# Substitutions in an antibody Fv modelled against a phage protein

The starting design is a 227-residue antibody Fv, and its target is a phage protein, possibly a single domain of one. Every structure and every judgement of binding here comes from computation, not experiment.

Target sequence: MKIKIEKEMNLPELIQWAWDNPKLSGNKRFYSNDVERNCCVTFDVDSILCNVTGYVSINDKFTVQEEI

Starting design: VH: QVQLVQSGAEVKKPGASVKVSCKASGYTSDNYLISWVRQAPGQGLEWMGWIDFKTGDTNYAQKLQGRVTMTTDTSTSTAYMELRSLRSDDTAVYYCARISLDPDDNTALWGRGTLVTVSS VL: DIQMTQSPSSVSASVGDRVTITCRASQGIDDFLAWYQQKPGKAPKLLIYAADELQSGVPSRFSGSGSGTDFTLTISSLQPEDFATYYCQQLYNNGFTFGGGTKVEIK

Modelled complex:
């Protein structure tokens, strides 16, 4: 089945989702929904490694689009 | 083999609520949506909403907002759909269907349906 | 919510006929579309996913086409077991709405 859904996640949820879904999260970049926040979360091609550029607040949310 | 087993038929009066269950049996992941779909007698399929089985995230059809609640119990691999303030036009067969969130999984699973009759 | 307009609402055809059913989405949905067959008293059965991908175990006389807003299910040579109602479903956004259905009757 091919679907597209959209979810909003905080940083712990994003990381858990990314490692649970390596085929969807590999080589992806995620930015906070707060336009004033200068941060970025990335995952390597296999979604084994997570990199965070800048500071992420406990209140930051990331929009994740899942195309499956 | 994974199956979706739904609770039995129900007869309700207007104003009551109904809660239909959908149990995944067999070996399975928890990485899927349960989509609820109803069909009134002689009518087409109507999408009601979905729930992410692992996270509990939901999305409901606009016309049912405020009347429907979808939940899960991960310990029993069971999803629930509750419809409140029942009316006679809620008489339908209620289906659950599994949609995998794994891109390599194209299985299509539907429950057999649960008849809910709302009569005065 | 995305509206799915399915036509025709019914069709009467003979065994061996080519049957074409269409769905139109109220906005672009790329190829996030599925086709189902439903027989009376049964749950729907998935025929086509991703607009044109044949589900395992479905006969090759069924095919899907389209992208964007306009989609077609084709039965190349109608068989007696194809008497059923057919539905499209969009899966493009968080709401997963169905078309109104097409009842295929065998003459």
């Amino acid at each position: 089945m091919k679907i597209k859904i959209e979810k909003e996640m905080n940083l712990p949820e994003l990381i858990q989702w990314a490692w649970d879904n390596p085929k969807l999260s590999g080589n992806k970049r995620f930015y906070s929904n707060d336009v004033e926040r200068n941060c970025c979360v990335t995952f390597d091609v296999d979604s084994i490694l997570c990199n965070v550029t800048g500071y992420v607040s406990i209140n930051d949310k990331f929009t994740v689009q899942e195309e499956i | 083999q994974v199956q979706l087993v739904q609770s039995g038929a129900e007869v309700k009066k207007p104003g009551a609520s109904v809660k239909v269950s959908c149990k995944a049996s067999g070996y399975t992941s928890d990485n899927y949506l349960i989509s609820w779909v109803r069909q009134a007698p002689g009518q087409g399929l109507e999408w009601m909403g979905w729930i992410d089985f692992k996270t509990g995230d939901t999305n409901y059809a606009q016309k049912l907002q405020g009347r429907v609640t979808m939940t899960t119990d991960t310990s029993t691999s069971t999803a629930y759909m509750e419809l409140r303030s029942l009316r006679s036009d809620d008489t339908a067969v209620y289906y659950c269907a599994r949609i995998s969130l794994d891109p390599d999984d194209n299985t299509a699973l539907w429950g057999r349906g649960t008849l809910v009759t709302v009569s005065s | 919510d995305i509206q799915m307009t399915q036509s025709p609402s019914s069709v009467s055809a003979s065994v061996g006929d080519r049957v074409t059913i269409t769905c139109r989405a109220s906005q672009g949905i790329d190829d996030f579309l599925a086709w189902y067959q439903q027989k009376p008293g049964k749950a729907p059965k998935l025929l086509i996913y991703a607009a044109d991908e044949l589900q395992s175990g479905v006969p090759s006389r069924f095919s899907g086409s389209g992208s964007g807003t306009d989609f077609t299910l084709t039965i190349s040579s109608l068989q007696p077991e194809d008497f059923a109602t057919y539905y499209c479903q969009q899966l493009y956004n968080n709401g997963f709405t169905f078309g109104g259905g097409t009842k295929v009757e065998i003459k």

Numbering is sequential along each chain, with no antibody scheme applied. The Fv sits on the target's N-terminal segment, where a short loop leads into a strand. Light-chain A34, L46, Y49 and L91 surround target M1, while light-chain F96 and heavy-chain L33, W50 and I99 cover target I3 and I5. Heavy-chain D52, K54 and D104 form salt bridges with target K7, D20 and K23, respectively.

Each variant is made from, and compared with, the best design so far, called the incumbent.

## 1. Light-chain Y92D

Y92D leaves predicted binding about level, so the incumbent stays. The CDR-L3 tyrosine lies against target K4, whereas aspartate only grazes it and forms no salt bridge. Light-chain N94 also loses its hydrogen bond to the backbone of target E6. Neither contact seems essential.

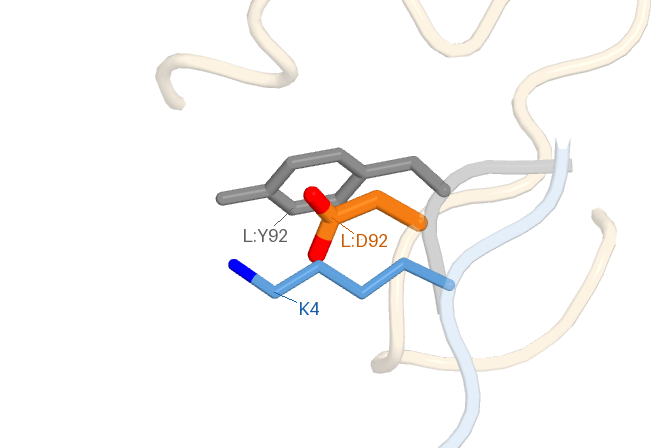
Light-chain Y92D beside target K4, with the old side chain gray, the new one orange and target residues blue. These views use one predicted model apiece and draw its polar contacts as dashes; the description keeps to bonds found in a majority of the models.

## 2. Light-chain L91D

L91D is expected to hurt and is dropped. This CDR-L3 leucine packs against target M1 and I3, and its backbone hydrogen-bonds to that of target K4. The variant cannot be placed reliably, plausibly because a carboxylate is costly to bury among nonpolar groups.

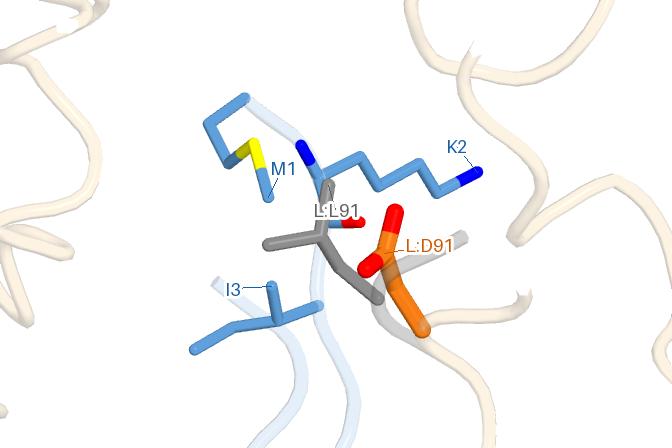
Light-chain L91D with target M1, K2 and I3.

## 3. Heavy-chain N106V and light-chain L91I

N106V/L91I comes out far behind in the prediction, with no dependable binding arrangement. Heavy-chain N106, in CDR-H3, only brushes target M1. Isoleucine keeps light-chain position 91 nonpolar but branches closer to the backbone, which may crowd target M1 and I3. Either substitution could be responsible.

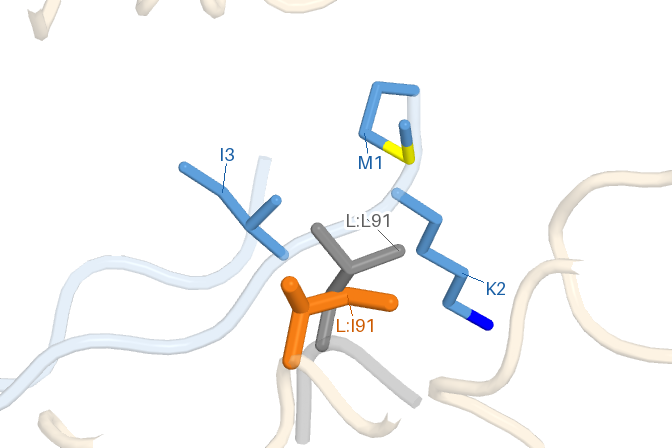
Light-chain L91I near target M1, K2 and I3.

## 4. Heavy-chain D104G and light-chain L91I

D104G/L91I is expected to hurt badly, and its placement is uncertain. Glycine removes the CDR-H3 carboxylate that pairs with target K23. Suspicion also falls on light-chain I91, shared with the previous variant, though it is not tested alone.

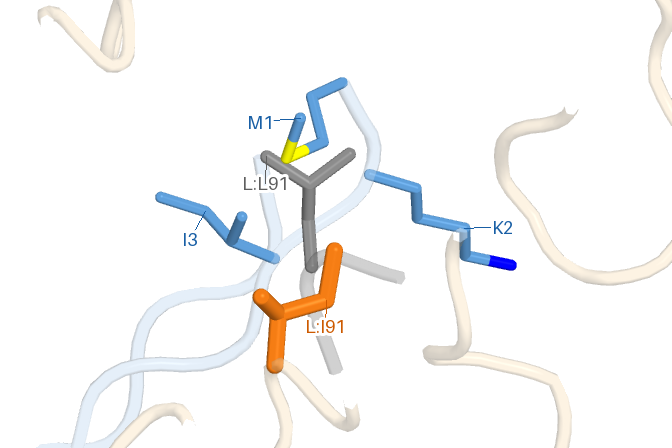
Target M1, K2 and I3 around light-chain L91I.

## 5. Light-chain A50E and N93W

The prediction puts A50E/N93W far behind. A50, in CDR-L2, rests against target K2, and N93, in CDR-L3, skims target K4. Glutamate might seem a natural partner for lysine, but both replacements add bulk and may not fit. Without a trustworthy model of the complex, the cause stays open.

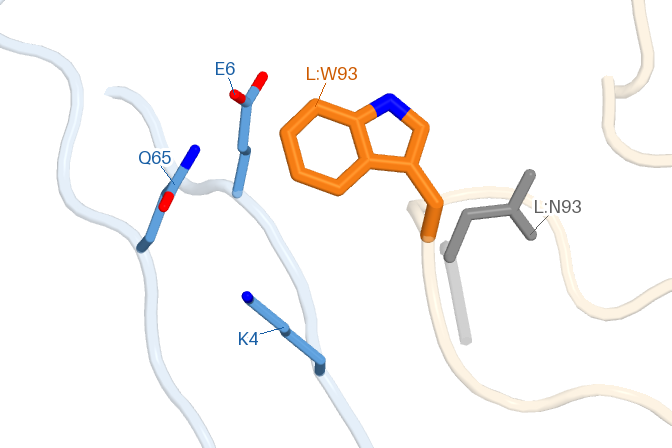
Light-chain N93W with target K4, E6 and Q65.

## 6. Heavy-chain L33I and light-chain N94V

L33I/N94V comes out behind in the prediction and settles into no clear position. Isoleucine reshapes a CDR-H1 side chain that packs against target I5. Valine lacks the amide with which light-chain N94 can hydrogen-bond to the backbone of target E6. That bond disappears harmlessly in variant 1, so its loss is probably not the whole explanation.

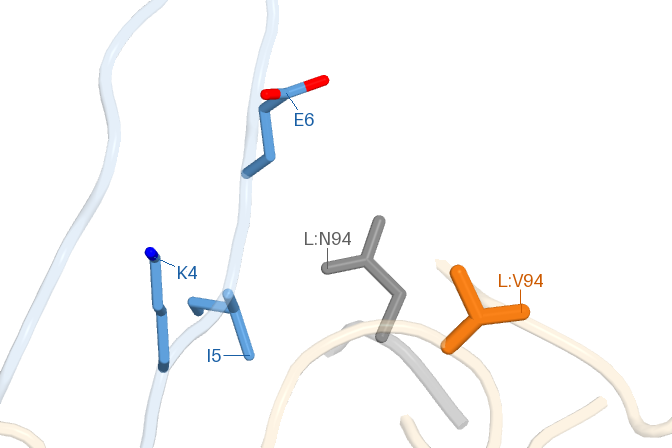
Light-chain N94V, overlaid on the incumbent's pose, with target K4, I5 and E6.

## 7. Heavy-chain D52E and I99V

D52E/I99V makes no real difference to predicted binding and is not kept. The longer CDR-H2 acid still pairs with target K7. The smaller CDR-H3 valine keeps target I3 but no longer reaches target M1. Together, these conservative substitutions appear to preserve the contacts that matter.

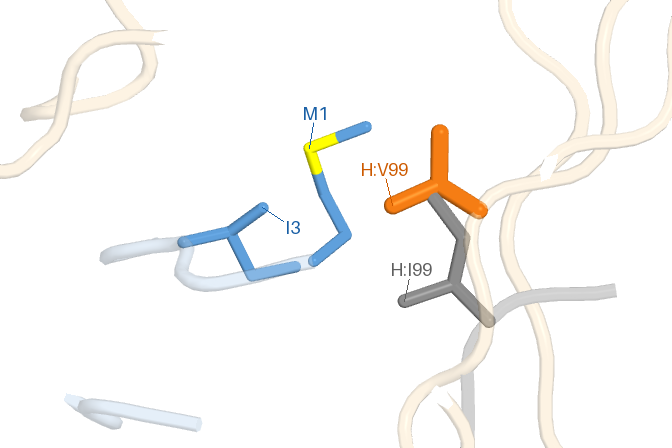
Heavy-chain I99V beside target M1 and I3.

## 8. Heavy-chain W50E and light-chain F96I

W50E/F96I is expected to hurt severely, leaving no credible bound arrangement. Heavy-chain W50, in CDR-H2, covers target I5, and light-chain F96, in CDR-L3, covers target I3 and I5. Exchanging both rings for a charge and a smaller aliphatic group probably dismantles this hydrophobic patch, although their separate contributions are unknown.

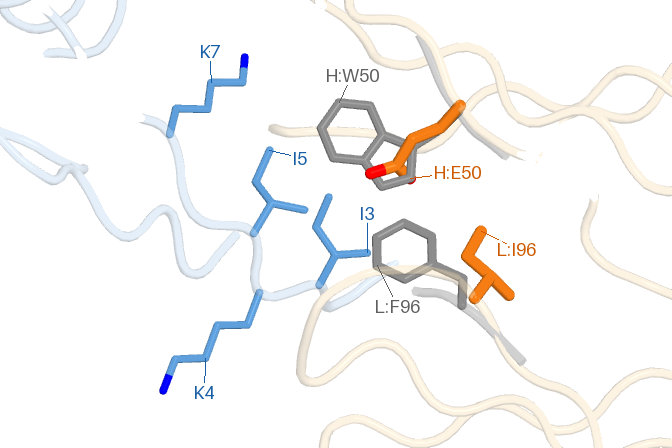
Light-chain F96I and heavy-chain W50E, overlaid on the incumbent's pose, with target I3, K4, I5 and K7.

## 9. Light-chain N93S

With N93S, predicted binding is essentially unchanged, and the starting design remains the incumbent. Serine, like asparagine, makes only glancing contact with target K4, suggesting that either small polar side chain will do.

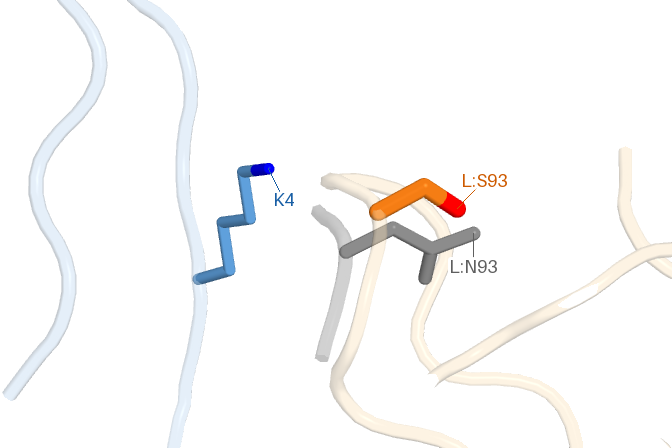
Light-chain N93S next to target K4.

## 10. Light-chain L91G

L91G comes out ahead in the prediction and becomes the incumbent. Glycine gives up leucine's packing against target M1 and I3 but keeps the backbone hydrogen bond to target K4. Target M1 now meets light-chain Q89 instead of L46, while target K7 gains packing from heavy-chain W50 and a salt bridge with heavy-chain D57. Removing the side chain seems to let the target settle more comfortably across both chains.

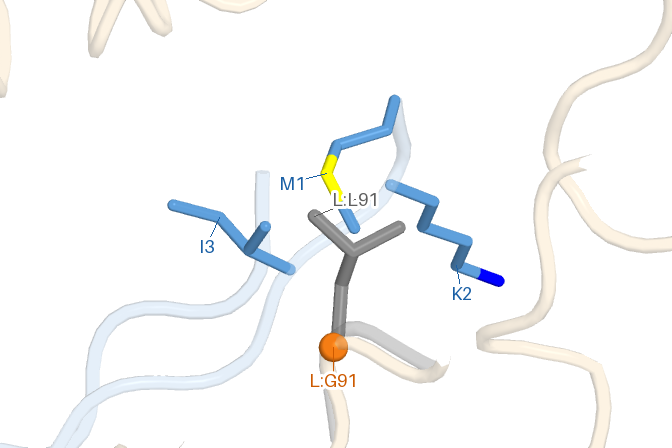
Light-chain L91G with target M1, K2 and I3.

## 11. Heavy-chain N31D and light-chain G91I

N31D/G91I falls far behind in the prediction and cannot be positioned with confidence. Heavy-chain N31, in CDR-H1, has only slight contact with target N21. Isoleucine refills the space beside the light chain's backbone bond to target K4. Its poor showing with a third different partner strengthens the inference that it fits badly.

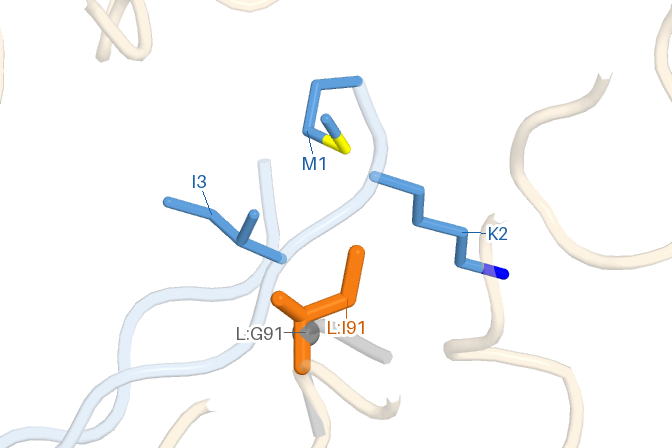
Light-chain G91I near target M1, K2 and I3.

## 12. Heavy-chain K54R and D57Y

K54R/D57Y is expected to help, and both CDR-H2 substitutions are carried forward. Arginine preserves the salt bridge with target D20. Tyrosine gives up aspartate's salt bridge with target K7, but still packs against that lysine and adds a hydrogen bond to the backbone of target E8. A ring with a polar tip plausibly suits this strand, though the gain belongs to the pair.

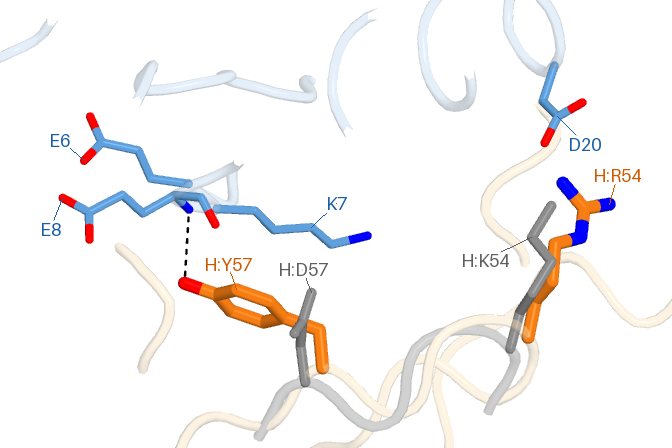
Heavy-chain D57Y and K54R with target E6, K7, E8 and D20.

## 13. Heavy-chain L101E

L101E roughly ties with the incumbent in the prediction and is not retained. By now, this CDR-H3 leucine only skirts target I3, I5, K7, E66 and I68. Glutamate pairs with target K7 and packs against target I68. Heavy-chain N31 gains a hydrogen bond to target N21, heavy-chain R54 packs against target D20, and heavy-chain D102 pairs with target K23. Repulsion between the new glutamate and nearby target E66 may offset these additions.

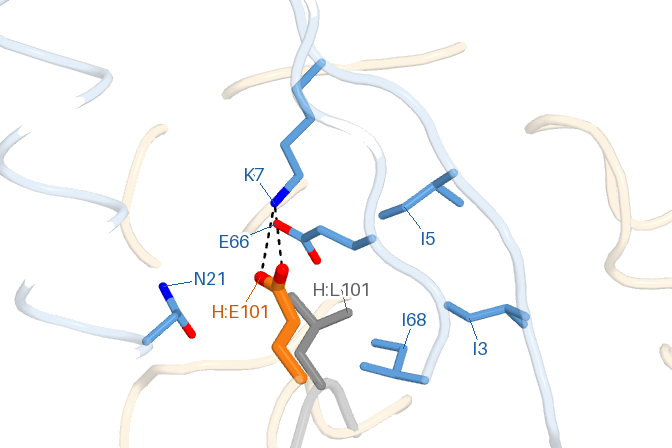
Heavy-chain L101E among target I3, I5, K7, N21, E66 and I68.

## 14. Light-chain G91Y

G91Y is expected to hurt greatly, and no reliable complex emerges. A large ring replaces the glycine whose backbone binds target K4, probably obstructing the target's N-terminal segment. This single substitution supports the view that space here is tight.

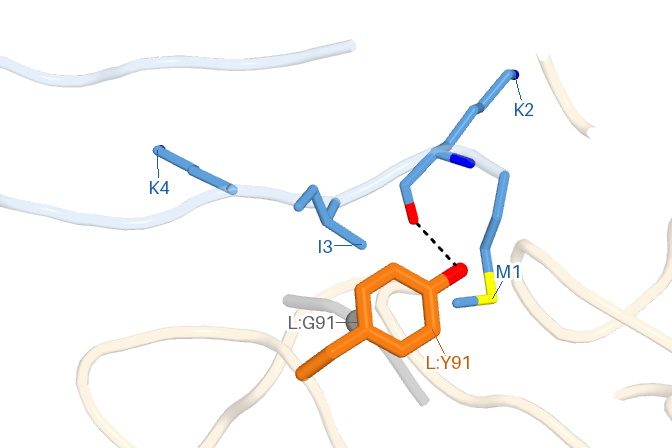
Light-chain G91Y with target M1, K2, I3 and K4.

## 15. Heavy-chain L101E and light-chain D31Y

The prediction places L101E/D31Y ahead, making it the incumbent. Heavy-chain E101 again pairs with target K7 close to target E66, and the bonds from heavy-chain N31 and D102 reappear. In CDR-L1, tyrosine gives up aspartate's packing and salt bridge with target K2 and merely brushes target E67. Heavy-chain P103 gains a backbone hydrogen bond to target K2, while heavy-chain D52 and I99 lose packing against target K7 and M1, respectively.

Since L101E alone is neutral, D31Y appears to tip the balance, at least alongside it. The tyrosine's own faint contact does not explain why.

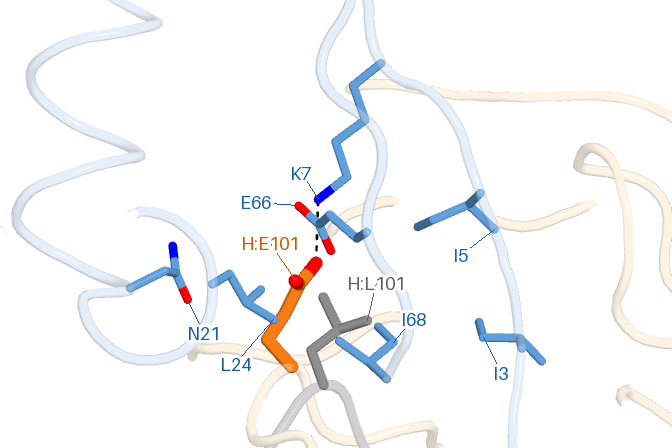
Heavy-chain L101E with target I3, I5, K7, N21, L24, E66 and I68.

## 16. Heavy-chain Y57F and D102S

Y57F/D102S comes out far behind in the prediction. Phenylalanine packs against target K7 and M9 but, lacking a hydroxyl, loses the bond to target E8. Serine abandons the salt bridge with target K23, and heavy-chain N31 and P103 lose their hydrogen bonds too. New packing against target I68 and a bond from light-chain Y31 to target E67 apparently cannot compensate. The lost polar contacts are a likely cause, but the two substitutions cannot be separated.

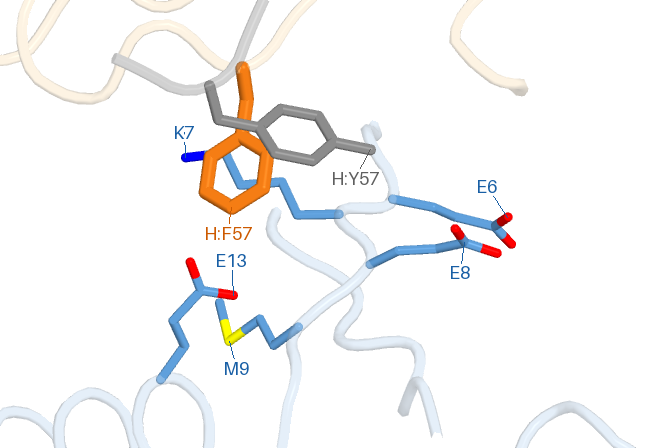
Heavy-chain Y57F beside target E6, K7, E8, M9 and E13.

## 17. Heavy-chain E101A and light-chain Q89L

E101A/Q89L is expected to hurt substantially, so the incumbent stands. Alanine loses the salt bridge with target K7 and only grazes target N21, L24 and I68. Light-chain L89 packs against target M1, as glutamine does. Heavy-chain Y57 loses packing against target E8, and light-chain F96 against target I5, despite new contacts elsewhere with target E67 and I68. Because leucine serves about as well as glutamate in variant 13, the missing charge alone may not account for the decline.

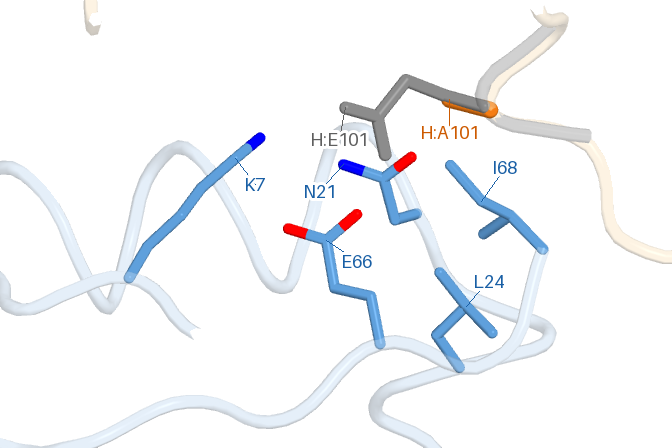
Heavy-chain E101A with target K7, N21, L24, E66 and I68.

## The final design

Variant 15 is the best overall, carrying heavy-chain K54R/D57Y/L101E and light-chain D31Y/L91G. It comes out far ahead of the starting design in the prediction, and its interface is modelled with confidence.

Final design: VH: QVQLVQSGAEVKKPGASVKVSCKASGYTSDNYLISWVRQAPGQGLEWMGWIDFRTGYTNYAQKLQGRVTMTTDTSTSTAYMELRSLRSDDTAVYYCARISEDPDDNTALWGRGTLVTVSS VL: DIQMTQSPSSVSASVGDRVTITCRASQGIDYFLAWYQQKPGKAPKLLIYAADELQSGVPSRFSGSGSGTDFTLTISSLQPEDFATYYCQQGYNNGFTFGGGTKVEIK

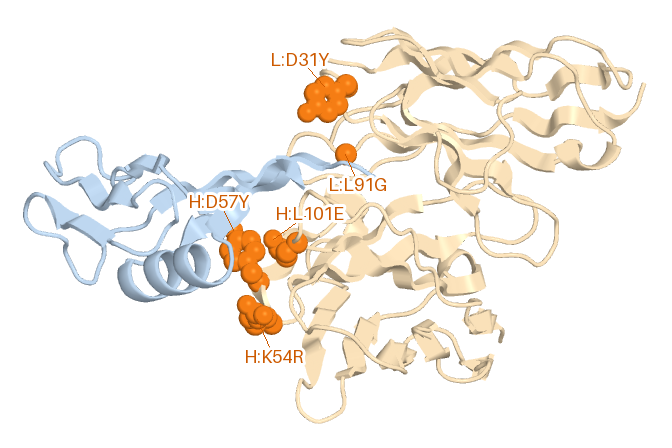
The final complex, with the target pale blue, the binder pale orange and side chains that differ from the start as orange spheres.

## What this target wants

The predictions favor a binder that leaves room for the target's N-terminal segment and pairs with its backbone. Light-chain G91, N93 and N94 all make backbone hydrogen bonds to target K4. At position 91, glycine does best, leucine is tolerated, and every variant with aspartate, isoleucine or tyrosine falls behind.

Around this segment, the models favor hydrophobic cover: aromatic heavy-chain W50 and light-chain F96 on target I5, aliphatic heavy-chain I99 on target I3, and light-chain F32 and Y49 along the first few residues. Farther out, they favor acids at heavy-chain 52, 102 and 104 facing target K7 and K23, a base at heavy-chain 54 facing target D20, and tyrosine at heavy-chain 57 reaching the backbone of target E8. Heavy-chain E101 is favored in combination with light-chain Y31. Much of this support comes from contacts and paired substitutions, so individual contributions remain uncertain.

The predictions argue against crowding the N-terminus, replacing the central aromatic pair, or stripping polar groups from the heavy-chain rim. They also caution against judging a residue by its own contacts, since removing a side chain can improve the modelled interface as a whole.